Engineer: The surface this nanobody covers is mostly a helix near the end of the target sequence, an acyltransferase from Lactobacillaceae or possibly one domain of it.

Target: MINLGTNGPPTKHDINSVLKTVGSKRQIFWINTRVPRHWQNTTNRLISQTAKKHANVHVVNWYRASKGHAGWFASDRVHVDLTGAIHYTHTLAAEIAKDLN

Starting nanobody: QVQLVESGGGLVQAGGSLRLSCTASGYTFSTYDHAWYRQAPGKERELVAAISSGGITSYADSVKGRFTISRDNTKNTVSLQMDSLKPEDTAVYYCNALKIDYDEYSFELFWGQGTQVTVSS

Structure prediction before any mutation:
């Protein structure tokens, strides 16, 4: 299961709904965010805290992977461009390989 | 049954070239993204080069200008041409196939077993 962090901070209800739906046996890959928004750090902290509490939740650290790569983003600095999409996908793939192998 | 089989690894002198090939079966090759990763002993597996289902390529900074990824949807192969090889390129090289379904929030990921590349100084 993949969850995207670009839509702002999830509520505790949103988190609990996902965990209830997926259960403890399915793996959740939660992608954190790099956006020029005031809620970025709150969202990333919540994703990390959830992963610490639930062994089936893994952080895909796009925030770290995209550091220093303004060229991976479209002009809005939120959405990836074509090069960024490849790196986004493979940041996810690298975490999956690490956690499912 | 999905299989990804890497070939073309071996021992080569610094400055030399190798061409890696990955032959795929058991899935619809043309709809997947493909990539080459490498892992040196004691290090994490790292992305080397990727090619999207639409043909868009990307490279790690350390290999840009020396390596070229390509795909052949007719032969179900993804290839990595490695030129100007350096001892730091020594690693096990893995191909993969990845398809992300953003509508279903799901993915399929397949890995090959790897091929050793050793670059002597």
């Amino acid at each position: 299961m993949i969850n995207l962090g670009t839509n702002g901070p999830p509520t505790k209800h949103d988190i609990n709904s996902v965990l209830k739906t997926v259960g403890s046996k399915r793996q959740i890959f939660w992608i954190n965010t790099r956006v020029p928004r005031h809620w970025q750090n709150t969202t990333n902290r919540l994703i990390s805290q959830t992963a610490k509490k639930h062994a089936n939740v893994h952080v895909v650290n796009w925030y770290r992977a995209s550091k220093g790569h303004a060229g991976w983003f479209a002009s809005d600095r939120v959405h990836v461009d074509l090069t960024g999409a490849i790196h986004y996908t493979h940041t996810l793939a690298a975490e999956i390989a690490k956690d499912l192998n | 049954q999905v299989q990804l089989v890497e070939s073309g690894g071996g021992l080569v002198q610094a400055g030399g070239s190798l061409r890696l090939s990955c032959t795929a079966s058991g899935y619809t090759f043309s709809t997947y993204d493909h990539a080459w990763y490498r892992q040196a002993p004691g290090k994490e597996r790292e992305l080397v080069a990727a090619i999207s289902s639409g043909g868009i390529t990307s490279y790690a900074d350390s290999v840009k200008g020396r390596f070229t990824i390509s795909r052949d949807n007719t032969k179900n192969t993804v290839s990595l041409q490695m030129d100007s090889l350096k001892p730091e390129d020594t690693a096990v090289y893995y191909c993969n196939a990845l398809k992300i379904d953003y509508d279903e929030y799901s993915f399929e990921l397949f890995w090959g077993q790897g091929t050793q590349v050793t670059v002597s100084s």

How do they meet?

Analyst: Every structure and binding effect here is computed, not measured. Numbering is sequential along each chain, with no antibody scheme. The binder's Y37, L47 and A50 surround target H90, CDR2 meets target L82, I86 and H87, and CDR3 covers target T89, L92, I96 and I2.

Engineer: The first step makes three swaps in the binder: I56H, N96H and L109M. How does it compare with the parent, the best design so far?

Analyst: Predicted affinity is about the same, so the parent stays. In CDR2, H56 keeps isoleucine's contacts with target L82 and I86 and adds hydrogen bonds to T83. In CDR3, M109 reaches target A93 as well as I96, while position 96 stays marginal. The added contacts don't explain the tie.

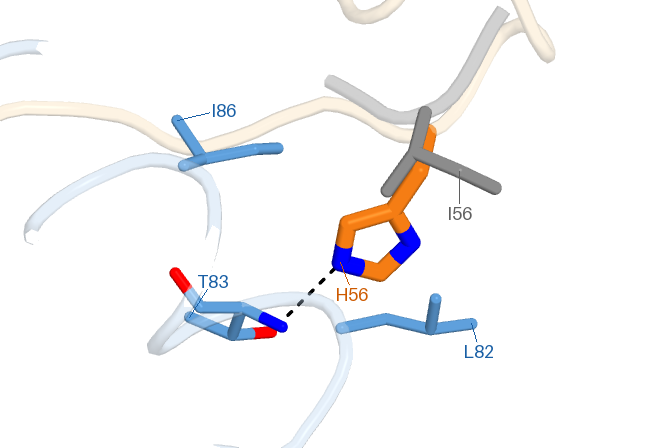
I56H beside target L82, T83 and I86, with the old side chain gray, the new one orange and target residues blue. Dashes in these pictures mark polar contacts in a single prediction; some don't hold up in repeat predictions, and the text doesn't count them.

Engineer: What about I56G, S58Y and L98D?

Analyst: Predicted affinity is lower, and the set is dropped. In the parent, I56 lies against target L82 and I86, S58 hydrogen-bonds to target H87, and L98 meets target T89. The variant has no reliable placement, so lost packing, added bulk and buried charge all remain possible causes.

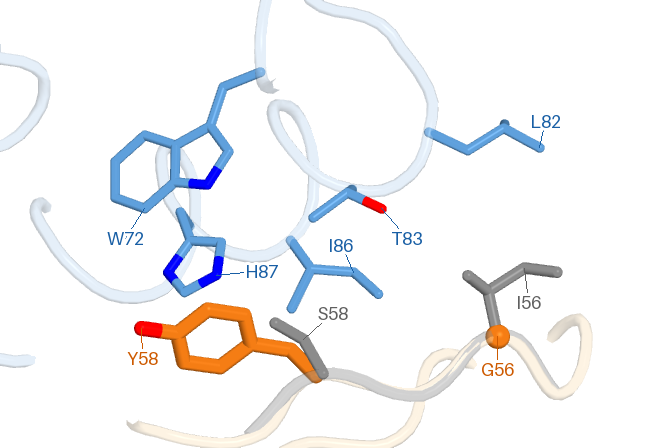
S58Y and I56G laid onto the parent's pose, near target W72, L82, T83, I86 and H87.

Engineer: And I56H, Y59S and L109M?

Analyst: This gives higher predicted affinity and becomes the parent. H56 again bonds to the side chain and backbone of target T83, which isoleucine's side chain cannot do, and flexible M109 spans target A93 and I96. Position 59 only grazes target H87, before and after. The contacts don't show why this set outdoes the first, and no single swap can take credit.

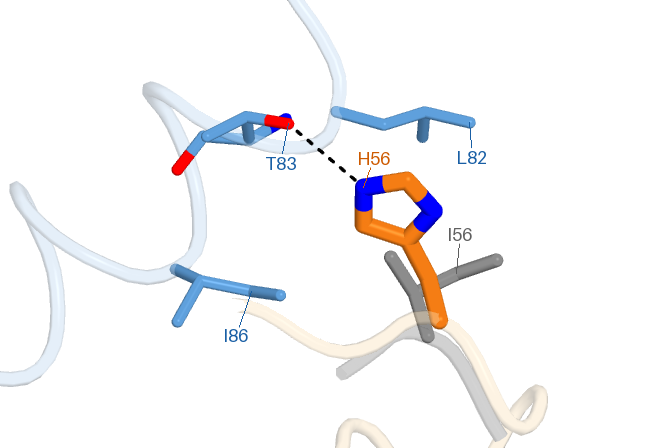
I56H with target L82, T83 and I86.

Engineer: What does I100E do to that parent?

Analyst: It leaves predicted affinity far lower, so I100 stays. This CDR3 isoleucine rests against target T89, and the glutamate variant finds no dependable fit. A charge is probably costly on this largely nonpolar patch.

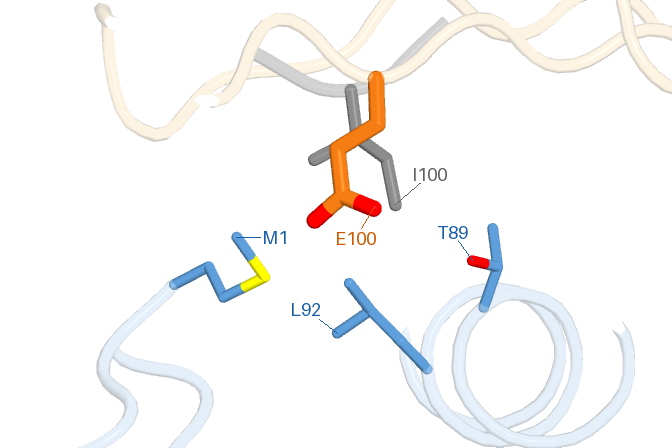
I100E near target M1, T89 and L92.

Engineer: How does H56Q fare?

Analyst: Predicted affinity is lower, and histidine is retained. Glutamine can also form hydrogen bonds, but its contacts are uncertain here. The ring may be better at bonding to target T83 while lying against L82 and I86.

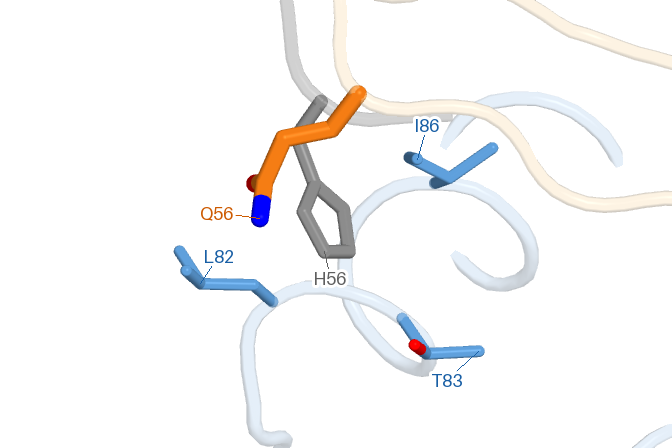
H56Q beside target L82, T83 and I86.

Engineer: And Y105F, in CDR3?

Analyst: Predicted affinity is essentially unchanged, and the swap isn't kept. Tyrosine brushes target M1 and I2, and phenylalanine only M1, while binder I100 gains contact with M1. The hydroxyl seems to matter little at this edge.

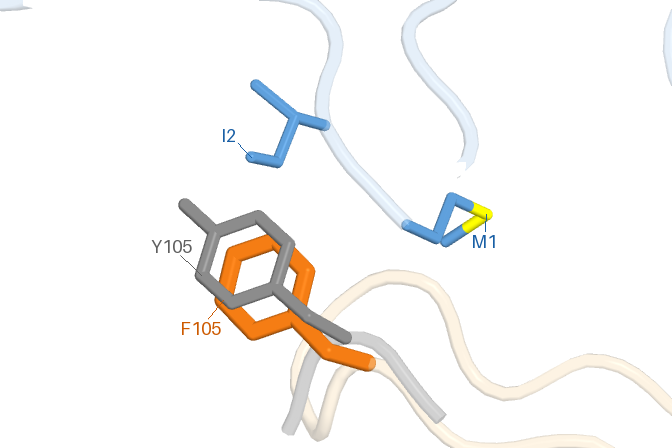
Y105F near target M1 and I2.

Engineer: The next step combines S58Y, S59L and Y102K.

Analyst: The result is lower predicted affinity, so the parent stands. There, S58 sits against target I86 and H87, S59 is peripheral, and Y102 in CDR3 touches target M1 and hydrogen-bonds to T89. The variant's position is unresolved. Tyrosine at 58 could crowd the helix, but the other swaps may contribute.

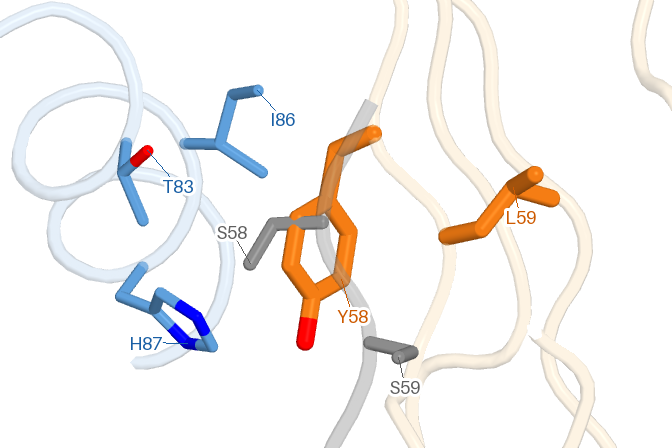
S58Y and S59L with target T83, I86 and H87.

Engineer: What about S58N, S59N and Y105F?

Analyst: Predicted affinity is much lower, and all are discarded. No trustworthy arrangement emerges. Since Y105F alone is neutral, suspicion falls on the CDR2 pair, perhaps because asparagine disturbs serine 58's close fit with target H87.

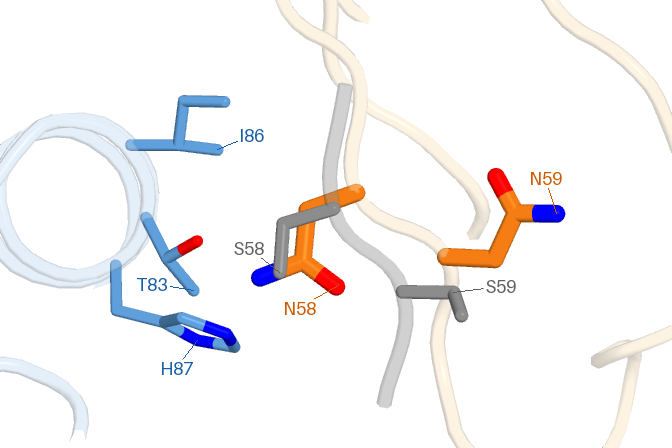
S58N and S59N near target T83, I86 and H87.

Engineer: Does Y102F change anything?

Analyst: Predicted affinity holds about level, and tyrosine stays. Phenylalanine loses the hydrogen bond to target T89, keeps M1 and gains Y88. Binder Y37 also loses its bond to the backbone of target H90. The new packing may offset those losses.

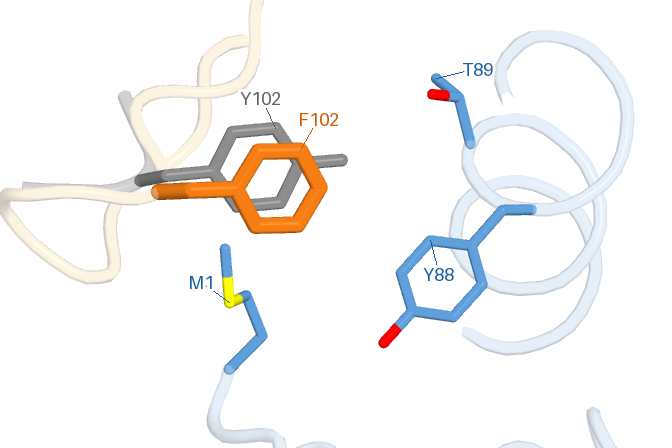
Y102F among target M1, Y88 and T89.

Engineer: And L98Y, also in CDR3?

Analyst: Far lower predicted affinity rules it out. Leucine contacts target T89, whereas the tyrosine variant cannot be placed with confidence. There is plausibly too little room against the helix for a rigid aromatic ring.

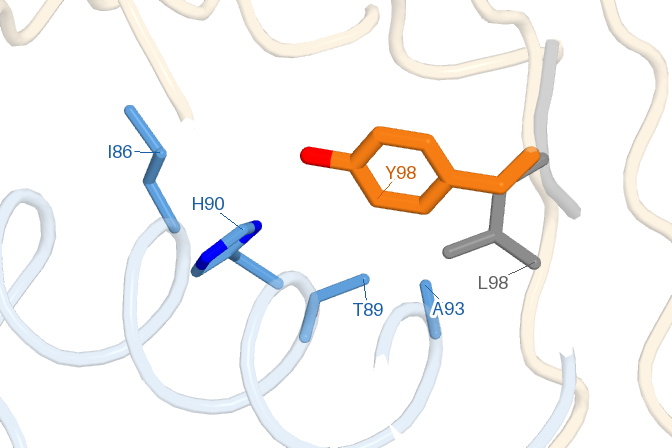
L98Y beside target I86, T89, H90 and A93.

Engineer: What happens with A50S?

Analyst: Predicted affinity is far lower, so alanine remains. Its methyl group, in CDR2, lies against target H90. Serine yields no credible complex, perhaps because its hydroxyl would be buried without a partner.

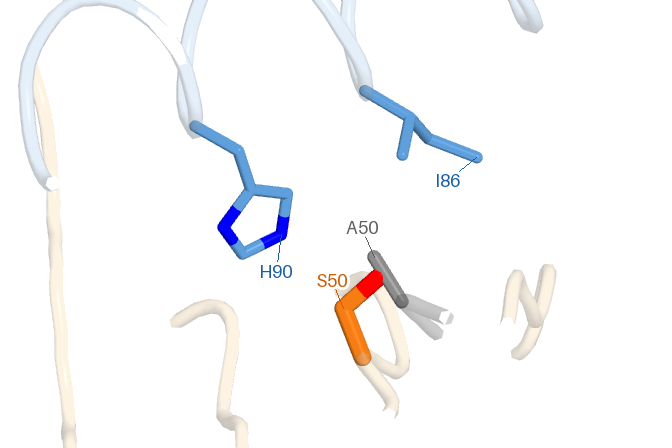
A50S with target I86 and H90.

Engineer: How about A35L, S58N and Y105L?

Analyst: They bring much lower predicted affinity and are set aside. A35, in CDR1, just reaches target H90, so leucine might crowd it. S58N may disturb the bond to target H87, and Y105L removes a ring near target M1. Without a reliable structure or separate swaps, the cause stays open.

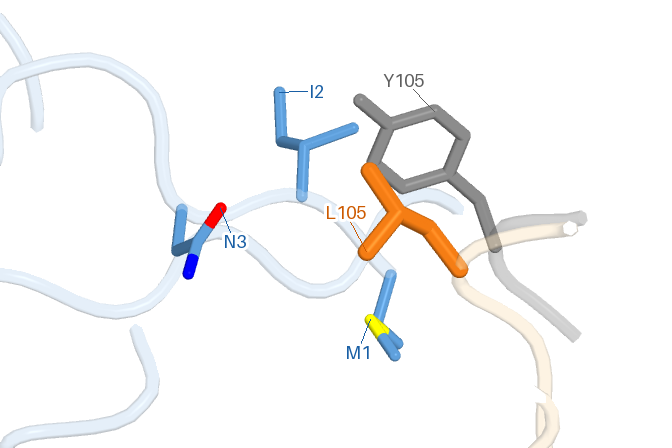
Y105L laid onto the parent's pose, near target M1, I2 and N3.

Engineer: And A35P, S58P and L98V?

Analyst: Predicted affinity is far lower here too, leaving the parent in place. The new contacts are unclear. Prolines could distort the binder's strands, P58 lacks serine's hydroxyl for target H87, and valine has less reach than leucine toward target T89.

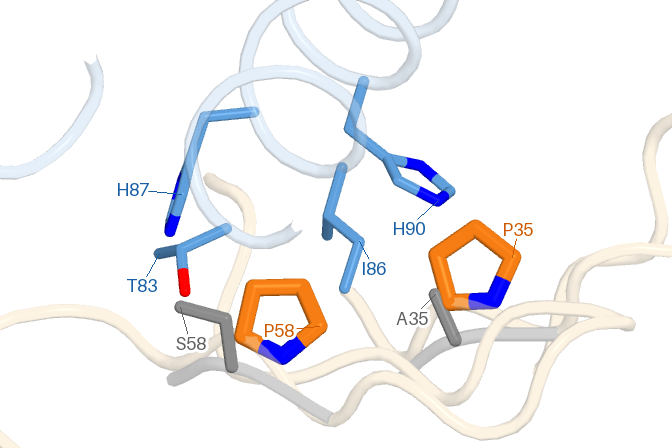
S58P and A35P laid onto the parent's pose, with target T83, I86, H87 and H90.

Engineer: What does T57A do?

Analyst: Predicted affinity is higher, making this the new parent. Both threonine and alanine only skim target I86. Elsewhere, framework D61 gains a hydrogen bond to target H69, and binder I100 and M109 pick up target M1 and A97, respectively. A smaller CDR2 residue may let the binder settle differently.

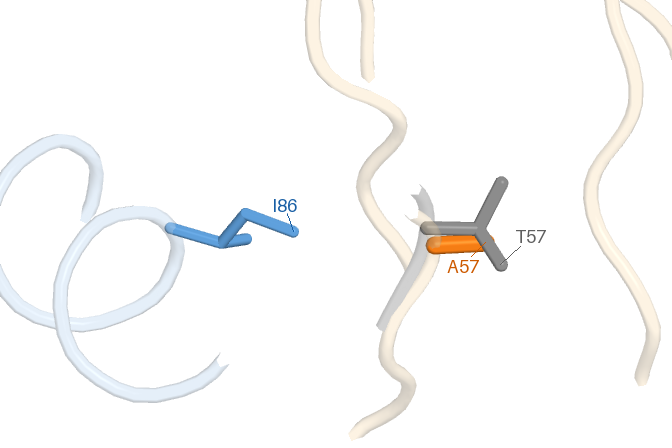
T57A next to target I86.

Engineer: And A57I, at the same position?

Analyst: With isoleucine, predicted affinity is lower, so A57 is kept. Contact with target I86 stays faint. Binder Y105 gains a backbone hydrogen bond with target M1, but D61 loses its bond to target H69. Threonine and isoleucine both branch near the backbone, which may hinder the seating that alanine allows.

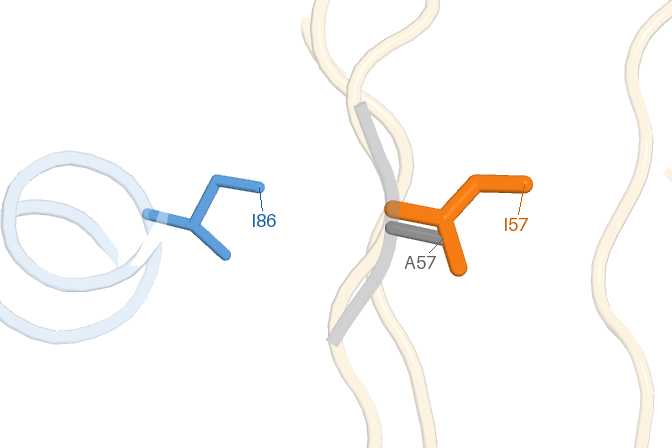
A57I next to target I86.

Engineer: What about N96H on its own?

Analyst: Predicted affinity is higher, and the swap is adopted. At the base of CDR3, asparagine grazes target H90, while histidine grazes both H90 and A93. Binder L98 gains target A93 and Y102 gains target L92, though M109 loses target A97. The benefit looks indirect, and since the first step includes this swap without a gain, it may depend on the surrounding sequence.

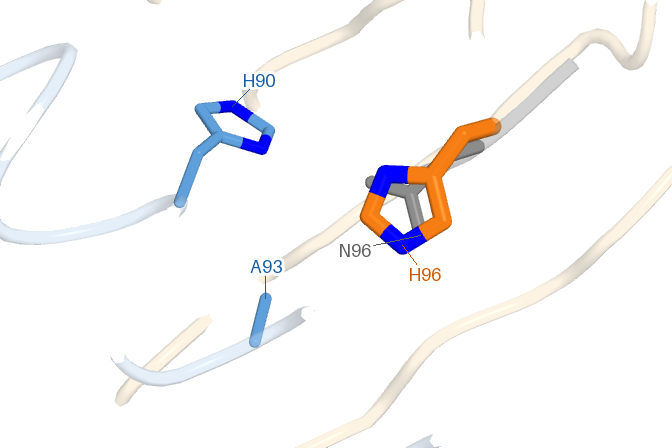
N96H near target H90 and A93.

Engineer: Which design is best overall?

Analyst: The one carrying I56H, T57A, Y59S, N96H and L109M: QVQLVESGGGLVQAGGSLRLSCTASGYTFSTYDHAWYRQAPGKERELVAAISSGGHASSADSVKGRFTISRDNTKNTVSLQMDSLKPEDTAVYYCHALKIDYDEYSFEMFWGQGTQVTVSS

Its predicted affinity is far higher than the starting nanobody's, though the modelled interface is only moderately confident.

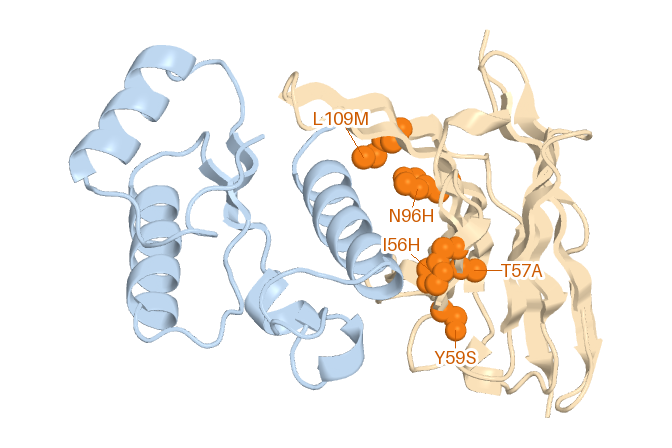
The final complex, with the target pale blue, the binder pale orange and side chains that differ from the start as orange spheres.

Engineer: So what does this target want from a binder?

Analyst: The predictions favor close, mostly nonpolar cover for the helix, with well-placed hydrogen bonds. Binder L47 and a small A50 lie against target H90, and Y37 bonds to it. H56 and S58 rest on target I86 while bonding to T83 and H87, respectively, and binder D61 reaches target H69. In CDR3, hydrophobic L98, I100, Y102, F107 and M109 cover target M1, L92, A93 and I96. Alanine at 57 and histidine at 96 seem to help indirectly, and either tyrosine or phenylalanine serves at 102 or 105.

The predictions disfavor serine at 50, glutamine at 56, branched residues at 57, tyrosine at 98 and glutamate at 100. Replacing S58 or A35 also looks risky, though that evidence comes only from combined swaps.